Scientist: An arginine on a strand of the target lies between an aspartate and a tyrosine of our antibody Fv. The target is an SRPBCC family protein from a Planctomycetaceae bacterium.

Target sequence: MEEQVLTVKASPERVYAFFSRPEQLSQAMASIEHCELLPGGKVRWVLEEKVDQGIRFRGDYIVAYDGDGAEHVSWRSVEGNMRNDGDVWIKSLPGGGSEVRYRESVEPELPITPLMARLIKPLVARELRREIIQFLERVRDHLSN

Starting Fv, numbered sequentially along each chain: VH: QVQLQESGAEVMKPGASVKISCKATGYTFTDYVMEWMKQRPGGGLEYIGEILPQDGSAYYNEKFKGKATFTADTSSNTAYMQLSSLTSEDSAVYYCARKGILRQYWGQGTTLTVSS VL: DIELTQSPATLSVTPGDSVSLSCRASQSVDDYLHWYQQKSHEPPRLLIKYASTRVSGIPSRFSGSGSGTDFTLSINSVETEDFGMYFCGQNDDVPYTFGGGTKLEIK

Folding the sequences together gives this model.
Amino acid sequence: MEEQVLTVKASPERVYAFFSRPEQLSQAMASIEHCELLPGGKVRWVLEEKVDQGIRFRGDYIVAYDGDGAEHVSWRSVEGNMRNDGDVWIKSLPGGGSEVRYRESVEPELPITPLMARLIKPLVARELRREIIQFLERVRDHLSN
Amino acid sequence: QVQLQESGAEVMKPGASVKISCKATGYTFTDYVMEWMKQRPGGGLEYIGEILPQDGSAYYNEKFKGKATFTADTSSNTAYMQLSSLTSEDSAVYYCARKGILRQYWGQGTTLTVSS
Amino acid sequence: DIELTQSPATLSVTPGDSVSLSCRASQSVDDYLHWYQQKSHEPPRLLIKYASTRVSGIPSRFSGSGSGTDFTLSINSVETEDFGMYFCGQNDDVPYTFGGGTKLEIK
Repeated sequence: MEEQVLTVKASPERVYAFFSRPEQLSQAMASIEHCELLPGGKVRWVLEEKVDQGIRFRGDYIVAYDGDGAEHVSWRSVEGNMRNDGDVWIKSLPGGGSEVRYRESVEPELPITPLMARLIKPLVARELRREIIQFLERVRDHLSN
Repeated sequence: QVQLQESGAEVMKPGASVKISCKATGYTFTDYVMEWMKQRPGGGLEYIGEILPQDGSAYYNEKFKGKATFTADTSSNTAYMQLSSLTSEDSAVYYCARKGILRQYWGQGTTLTVSS
Repeated sequence: DIELTQSPATLSVTPGDSVSLSCRASQSVDDYLHWYQQKSHEPPRLLIKYASTRVSGIPSRFSGSGSGTDFTLSINSVETEDFGMYFCGQNDDVPYTFGGGTKLEIK
């Protein structure tokens, strides 16, 4: 699980729209092959295949998005080979910007045995953390211009 | 949709071997680990182990090493578990499952009865 | 092996009662603890994943809490369809293990 707090120049309304609209959100995500809107506020994400240390993985999973219309967006994985659960809490700042609290839990179901999974777990966690931080840097740039 | 269909109930004599099948449909068979579980009457579940059909690599719970052997046939999308040297302690329901991080799909169970 | 100890072994309740089921692990499993329901002659059904996340389609009267070694499954206002066996299972480390179960039965 990764938690970060961002300060952005965008209004709370613009921040909420960015995180609640998967097509906008995907512009800050790297390595997306396909994004498909599904009934009931669900989205199918298909990631580009990665091969790392001989392990081949392509994320293909469905996430349900929900929100209160103003201050909180959430998503929870419902099916597929990747846990991706998250929350965004938005607070307006004096002077017109926003504070964004971001929380995400990401875990791939790699096609490996449990003994190999134990060996590579720290490496996978480090790579996922790096990707989340890079995503949030792109978000900060997008929402401060 | 994902379905796992196990082979039918078996009645076996002590000392025999049995091979239980689990046919997978509705997903890419080689992309997911297949797990095997045992449940004796009135008992909890026991994890036997798992196989990755892509390369046949497997993990066995130490309790079941020498008892269970996993194989997978990628041309028929079928996983197999062979149980050897059967005893009355092997009488149970056996499940295959494609367990995932978000959802799990279980076979209907195969009842094995070992009696003399 | 990580041992999961469930208590109580049996809960006898009337529909409408609220109940809590306990699962304790012999060492930390972080949030890699899952709850299952099993009715007679059926495979187990996953109810709660990662200690507290309800699987899609599971009624909101089911909730899970805990992390590390102590976990609780709560059922608010038990319905007649809820009677059966409940198991916890961990997949933090191999071999994966299950608790002995709690039977939820009508009083």

Colleague: That is target Arg83. The site runs from the strands around it, through a loop, to the helix holding target Pro114, Arg118 and Lys121. All structures and outcomes here are computed, with each mutation judged by how a model rates the interface.

Scientist: What does light-chain D93Y do, in CDR-L3?

Colleague: It scores far below the starting design. Asp93 forms a salt bridge with target Arg118, and with tyrosine the model finds no reliable binding arrangement. The missing negative charge is a likely cause.

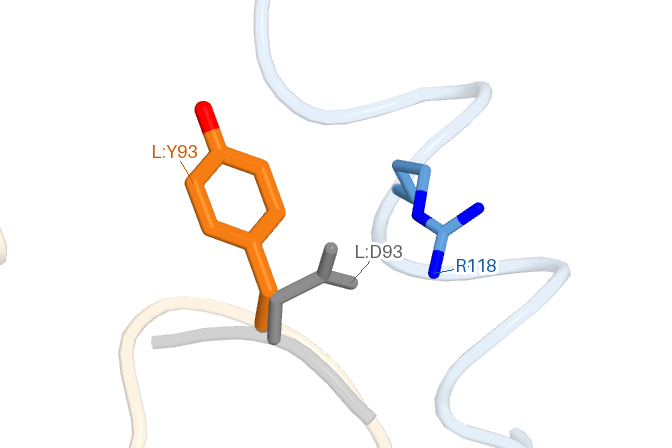
Light-chain D93Y near target Arg118, with the old side chain gray, the new one orange and target residues blue. Each close-up shows one of several predicted models, with close polar atoms joined by dashes; the text counts only contacts that most of the models share.

Scientist: And heavy-chain L102P, in CDR-H3?

Colleague: It outperforms the start in silico and becomes the best design so far. Leu102 lies against target Ser77 through Gly80, Met82 and Arg83, whereas proline makes no lasting contact. Heavy-chain Ile101 trades target Glu107 and Glu109 for Glu79, while light-chain Lys49 and Ser56 gain hydrogen bonds to the target's Val78 backbone and Lys42, respectively. Proline may shape the loop so that other residues fit better.

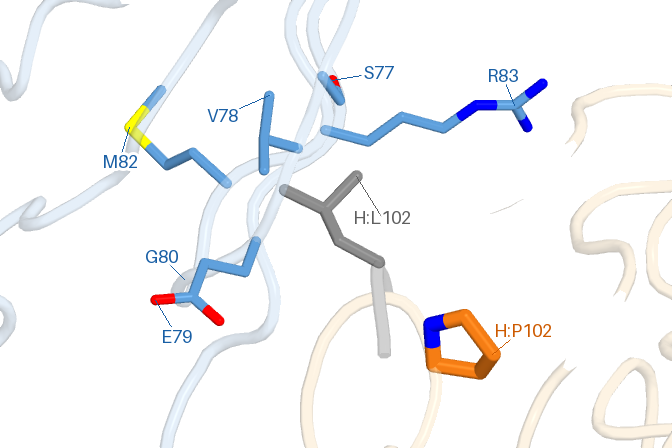
Heavy-chain L102P beside target Ser77 through Gly80, Met82 and Arg83.

Scientist: What about heavy-chain L52Y with light-chain D31V?

Colleague: Predicted affinity decreases sharply, so neither stays. Leu52 in CDR-H2 rests on target Pro111, and Asp31 in CDR-L1 pairs with target Arg83. The mutant cannot be placed with confidence. Added bulk or lost charge could be responsible, but this design cannot separate them.

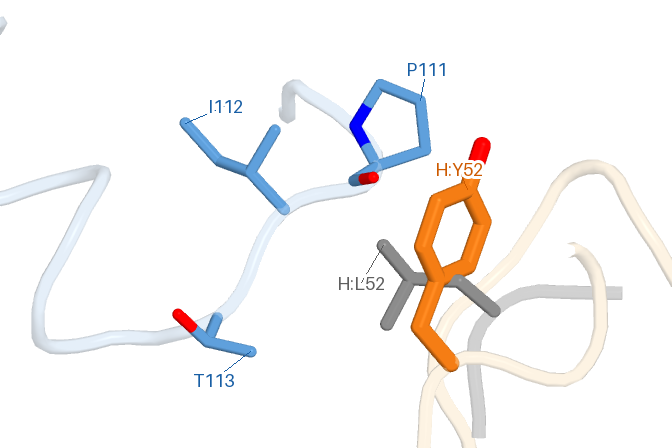
Heavy-chain L52Y near target Pro111, Ile112 and Thr113.

Scientist: Suppose we make light-chain V94G.

Colleague: That is expected to hurt badly. Val94 in CDR-L3 sits against target Pro114, and glycine leaves no dependable model of the complex. It probably gives up a hydrophobic contact and loosens the loop.

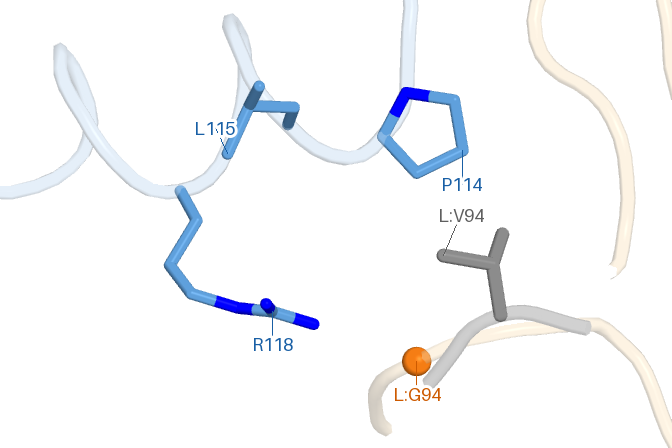
Light-chain V94G facing target Pro114, Leu115 and Arg118.

Scientist: How do heavy-chain K99P and G100Y fare together?

Colleague: They score far below the best design so far. In CDR-H3, Lys99 lies along target Glu109 and forms a salt bridge with it, while Gly100 grazes target Gly80 and Glu109. The mutant's placement is uncertain. Proline removes the charge and tyrosine may crowd the loop, so either could be at fault.

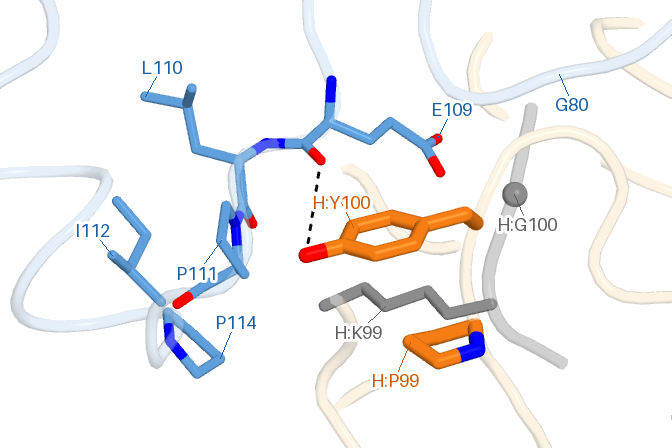
Heavy-chain K99P and G100Y near target Gly80, Glu109 through Ile112, and Pro114.

Scientist: And light-chain Y96K?

Colleague: It is predicted to bind much worse. Tyr96 in CDR-L3 only brushes target Pro114, yet lysine yields no convincing complex. So light a contact does not explain the drop, though the ring may support the surrounding loops.

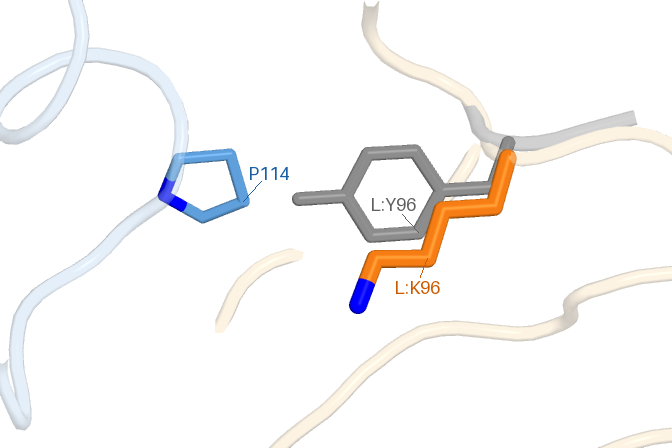
Light-chain Y96K beside target Pro114.

Scientist: What happens with light-chain V94T?

Colleague: It underperforms in silico, and valine stays. Threonine has a similar shape and still meets target Pro114, but replaces a methyl with a hydroxyl. The proline ring presumably prefers a nonpolar partner.

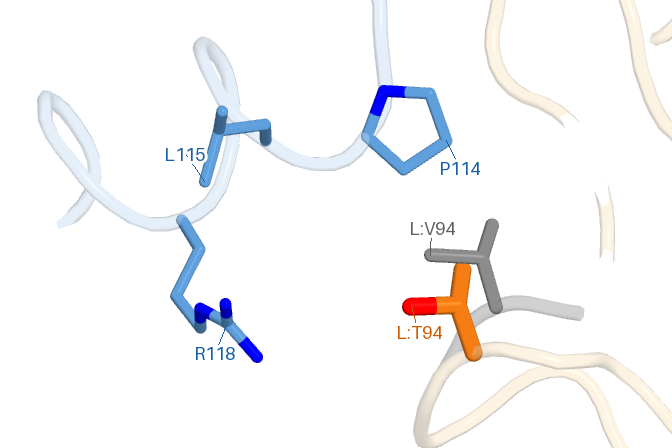
Light-chain V94T facing target Pro114, Leu115 and Arg118.

Scientist: What about heavy-chain G100A?

Colleague: Predicted affinity decreases steeply. Glycine just skims target Gly80 and Glu109, and with alanine no trustworthy arrangement emerges. Together with the earlier tyrosine design, this suggests there is no room for a side chain, or that the loop needs backbone angles that suit glycine.

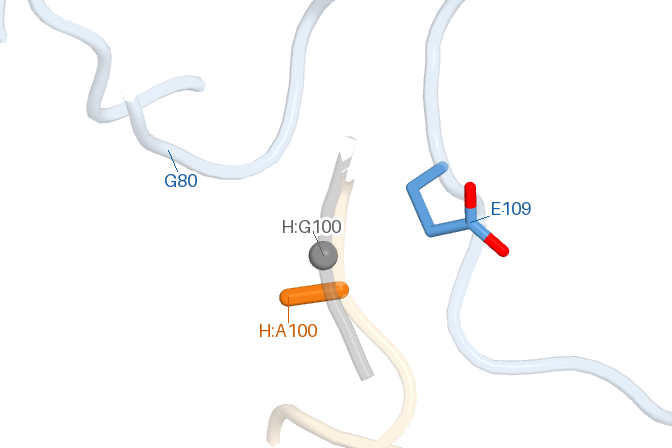
Heavy-chain G100A near target Gly80 and Glu109.

Scientist: And heavy-chain Y32H, in CDR-H1?

Colleague: It scores above the best design so far and takes its place. Tyr32 hydrogen-bonds to the backbone of target Asp60 and leans on target Gly80 and Asn81, while histidine has no persistent partner. Meanwhile, light-chain Asp92 regains a salt bridge with target Lys121, and the light-chain Val94 backbone gains a hydrogen bond to target Arg118. The smaller ring may let the Fv settle toward the helix.

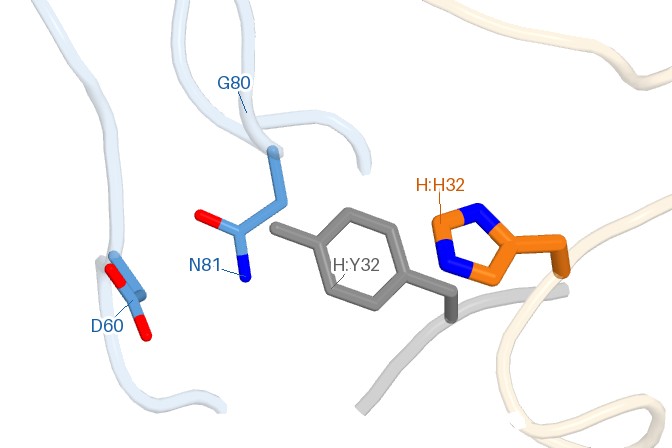
Heavy-chain Y32H near target Asp60, Gly80 and Asn81.

Scientist: What does heavy-chain P102F give?

Colleague: It is predicted to bind worse, so proline remains. Phenylalanine covers the target patch that leucine once did, and heavy-chain Ile101 returns to target Glu109. But the Fv shifts, losing hydrogen bonds from heavy-chain Tyr105 to target Glu79 and from light-chain Lys49 to the backbone of target Ser77 and Val78. Both leucine and phenylalanine seem to fill this spot at the expense of contacts elsewhere.

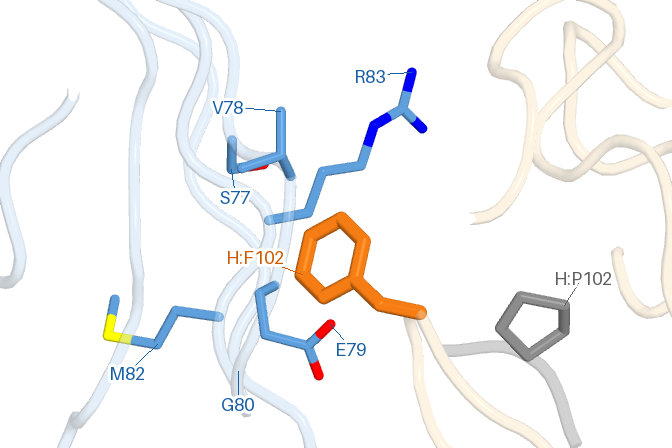
Heavy-chain P102F beside target Ser77 through Gly80, Met82 and Arg83.

Scientist: How about heavy-chain I101M with light-chain V94L?

Colleague: The pair underperforms heavily in silico and is dropped. Ile101 rests on target Met82 and Arg83, while Val94 touches target Pro114 and hydrogen-bonds through its backbone to target Arg118. The model cannot dock the mutant reliably. Both replacements are hydrophobic, so shape may be the problem, at either position.

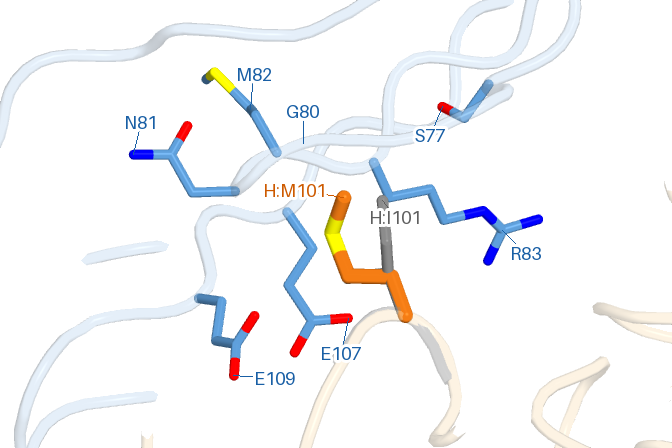
Heavy-chain I101M among target Ser77, Gly80 through Arg83, Glu107 and Glu109.

Scientist: And heavy-chain Q54G, in CDR-H2?

Colleague: That is expected to help, and it joins the best design so far. Neither glutamine nor glycine keeps in touch with the target, so contacts offer no explanation. Glycine might ease a turn in the loop.

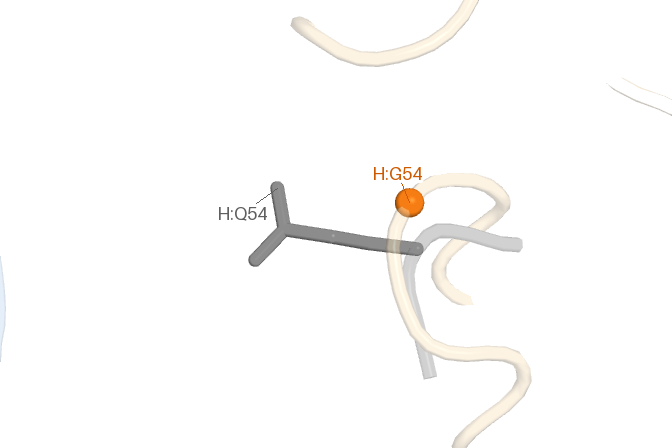
Heavy-chain Q54G, with no target residue close enough to be drawn.

Scientist: What about heavy-chain I101L with light-chain V94I?

Colleague: Predicted affinity increases, and both are carried forward. Leu101 keeps target Met82 and Arg83 and also reaches target Glu109, which now hydrogen-bonds with heavy-chain His32. Ile94 retains the backbone hydrogen bond and extends its packing from target Pro114 to Leu115 and Arg118. Isoleucine branches next to the backbone as valine does, and its extra carbon may fit the helix better, but neither mutation can be credited alone.

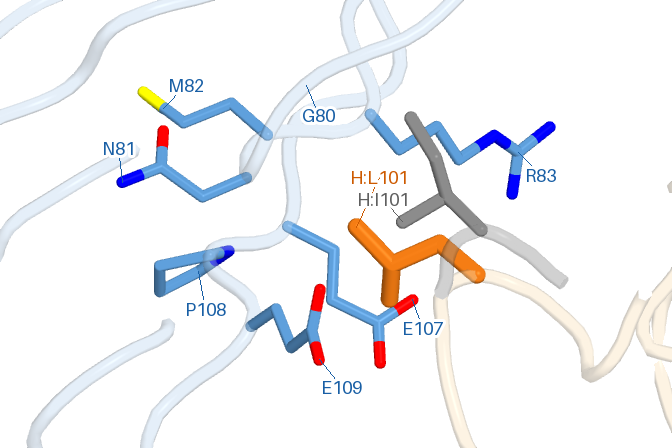
Heavy-chain I101L among target Gly80 through Arg83 and Glu107 through Glu109.

Scientist: And light-chain D31I?

Colleague: It scores far below the best design so far. Isoleucine cannot replace the aspartate's salt bridge with target Arg83, and the complex becomes uncertain. This mutation stands alone, and it agrees with the earlier design containing D31V: the arginine appears to need an acidic partner.

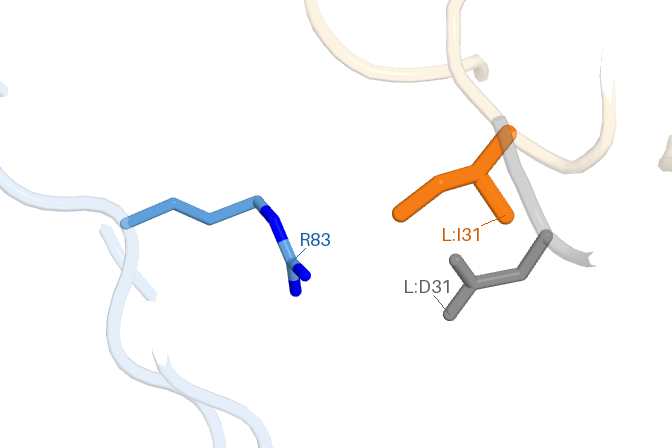
Light-chain D31I beside target Arg83.

Scientist: What does light-chain K49Q do, in the framework?

Colleague: It is predicted to bind worse, so lysine stays. Glutamine preserves the hydrogen bond to the target Ser77 backbone. However, heavy-chain His32 loses its bond to target Glu109, and heavy-chain Leu52 and Leu101 lose contact with target Thr113 and Met82, respectively. Lysine's length or charge may help position the whole Fv.

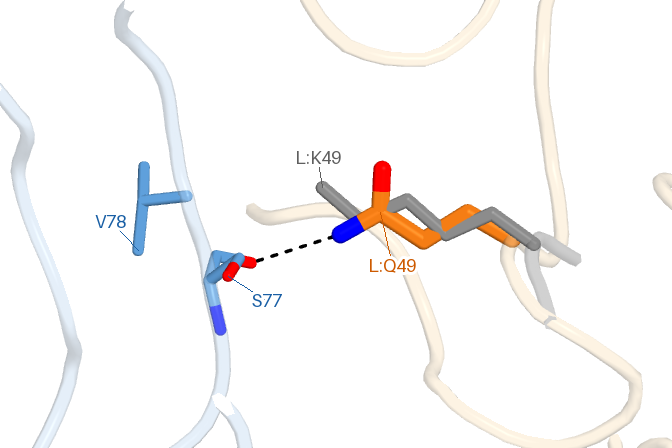
Light-chain K49Q near target Ser77 and Val78.

Scientist: Which design is best overall?

Colleague: The one with heavy-chain Y32H, Q54G, I101L and L102P, plus light-chain V94I. It is predicted to bind far better than the start, and its interface is modelled with confidence.

Final Fv: VH: QVQLQESGAEVMKPGASVKISCKATGYTFTDHVMEWMKQRPGGGLEYIGEILPGDGSAYYNEKFKGKATFTADTSSNTAYMQLSSLTSEDSAVYYCARKGLPRQYWGQGTTLTVSS VL: DIELTQSPATLSVTPGDSVSLSCRASQSVDDYLHWYQQKSHEPPRLLIKYASTRVSGIPSRFSGSGSGTDFTLSINSVETEDFGMYFCGQNDDIPYTFGGGTKLEIK

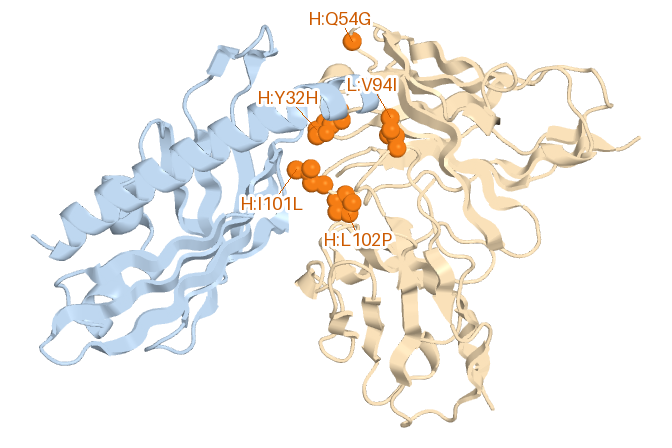
The final complex, with the target pale blue, the binder pale orange and side chains that differ from the start as orange spheres.

Scientist: So what does this target want from a binder?

Colleague: The predictions favor acidic light-chain residues facing its basic ones: Asp31 for target Arg83 and Asp93 for Arg118, with Asp92 pairing with Lys121. They favor well-fitted hydrophobic side chains, with light-chain Ile94 on the helix at target Pro114, heavy-chain Leu101 on target Met82 and Arg83, and heavy-chain Leu52 along target Pro111 through Thr113. Hydrogen bonds come from heavy-chain His32 to target Glu109, light-chain Tyr32 to target Glu107, and light-chain Lys49 to the target Ser77 backbone.

Loop shape seems to matter too, with glycine preferred at heavy-chain 54 and 100 and proline at 102. The predictions argue against removing the acids at light-chain 31 and 93, putting glycine or threonine at light-chain 94, swapping light-chain Tyr96 for lysine, or adding bulk at heavy-chain 100 and 102.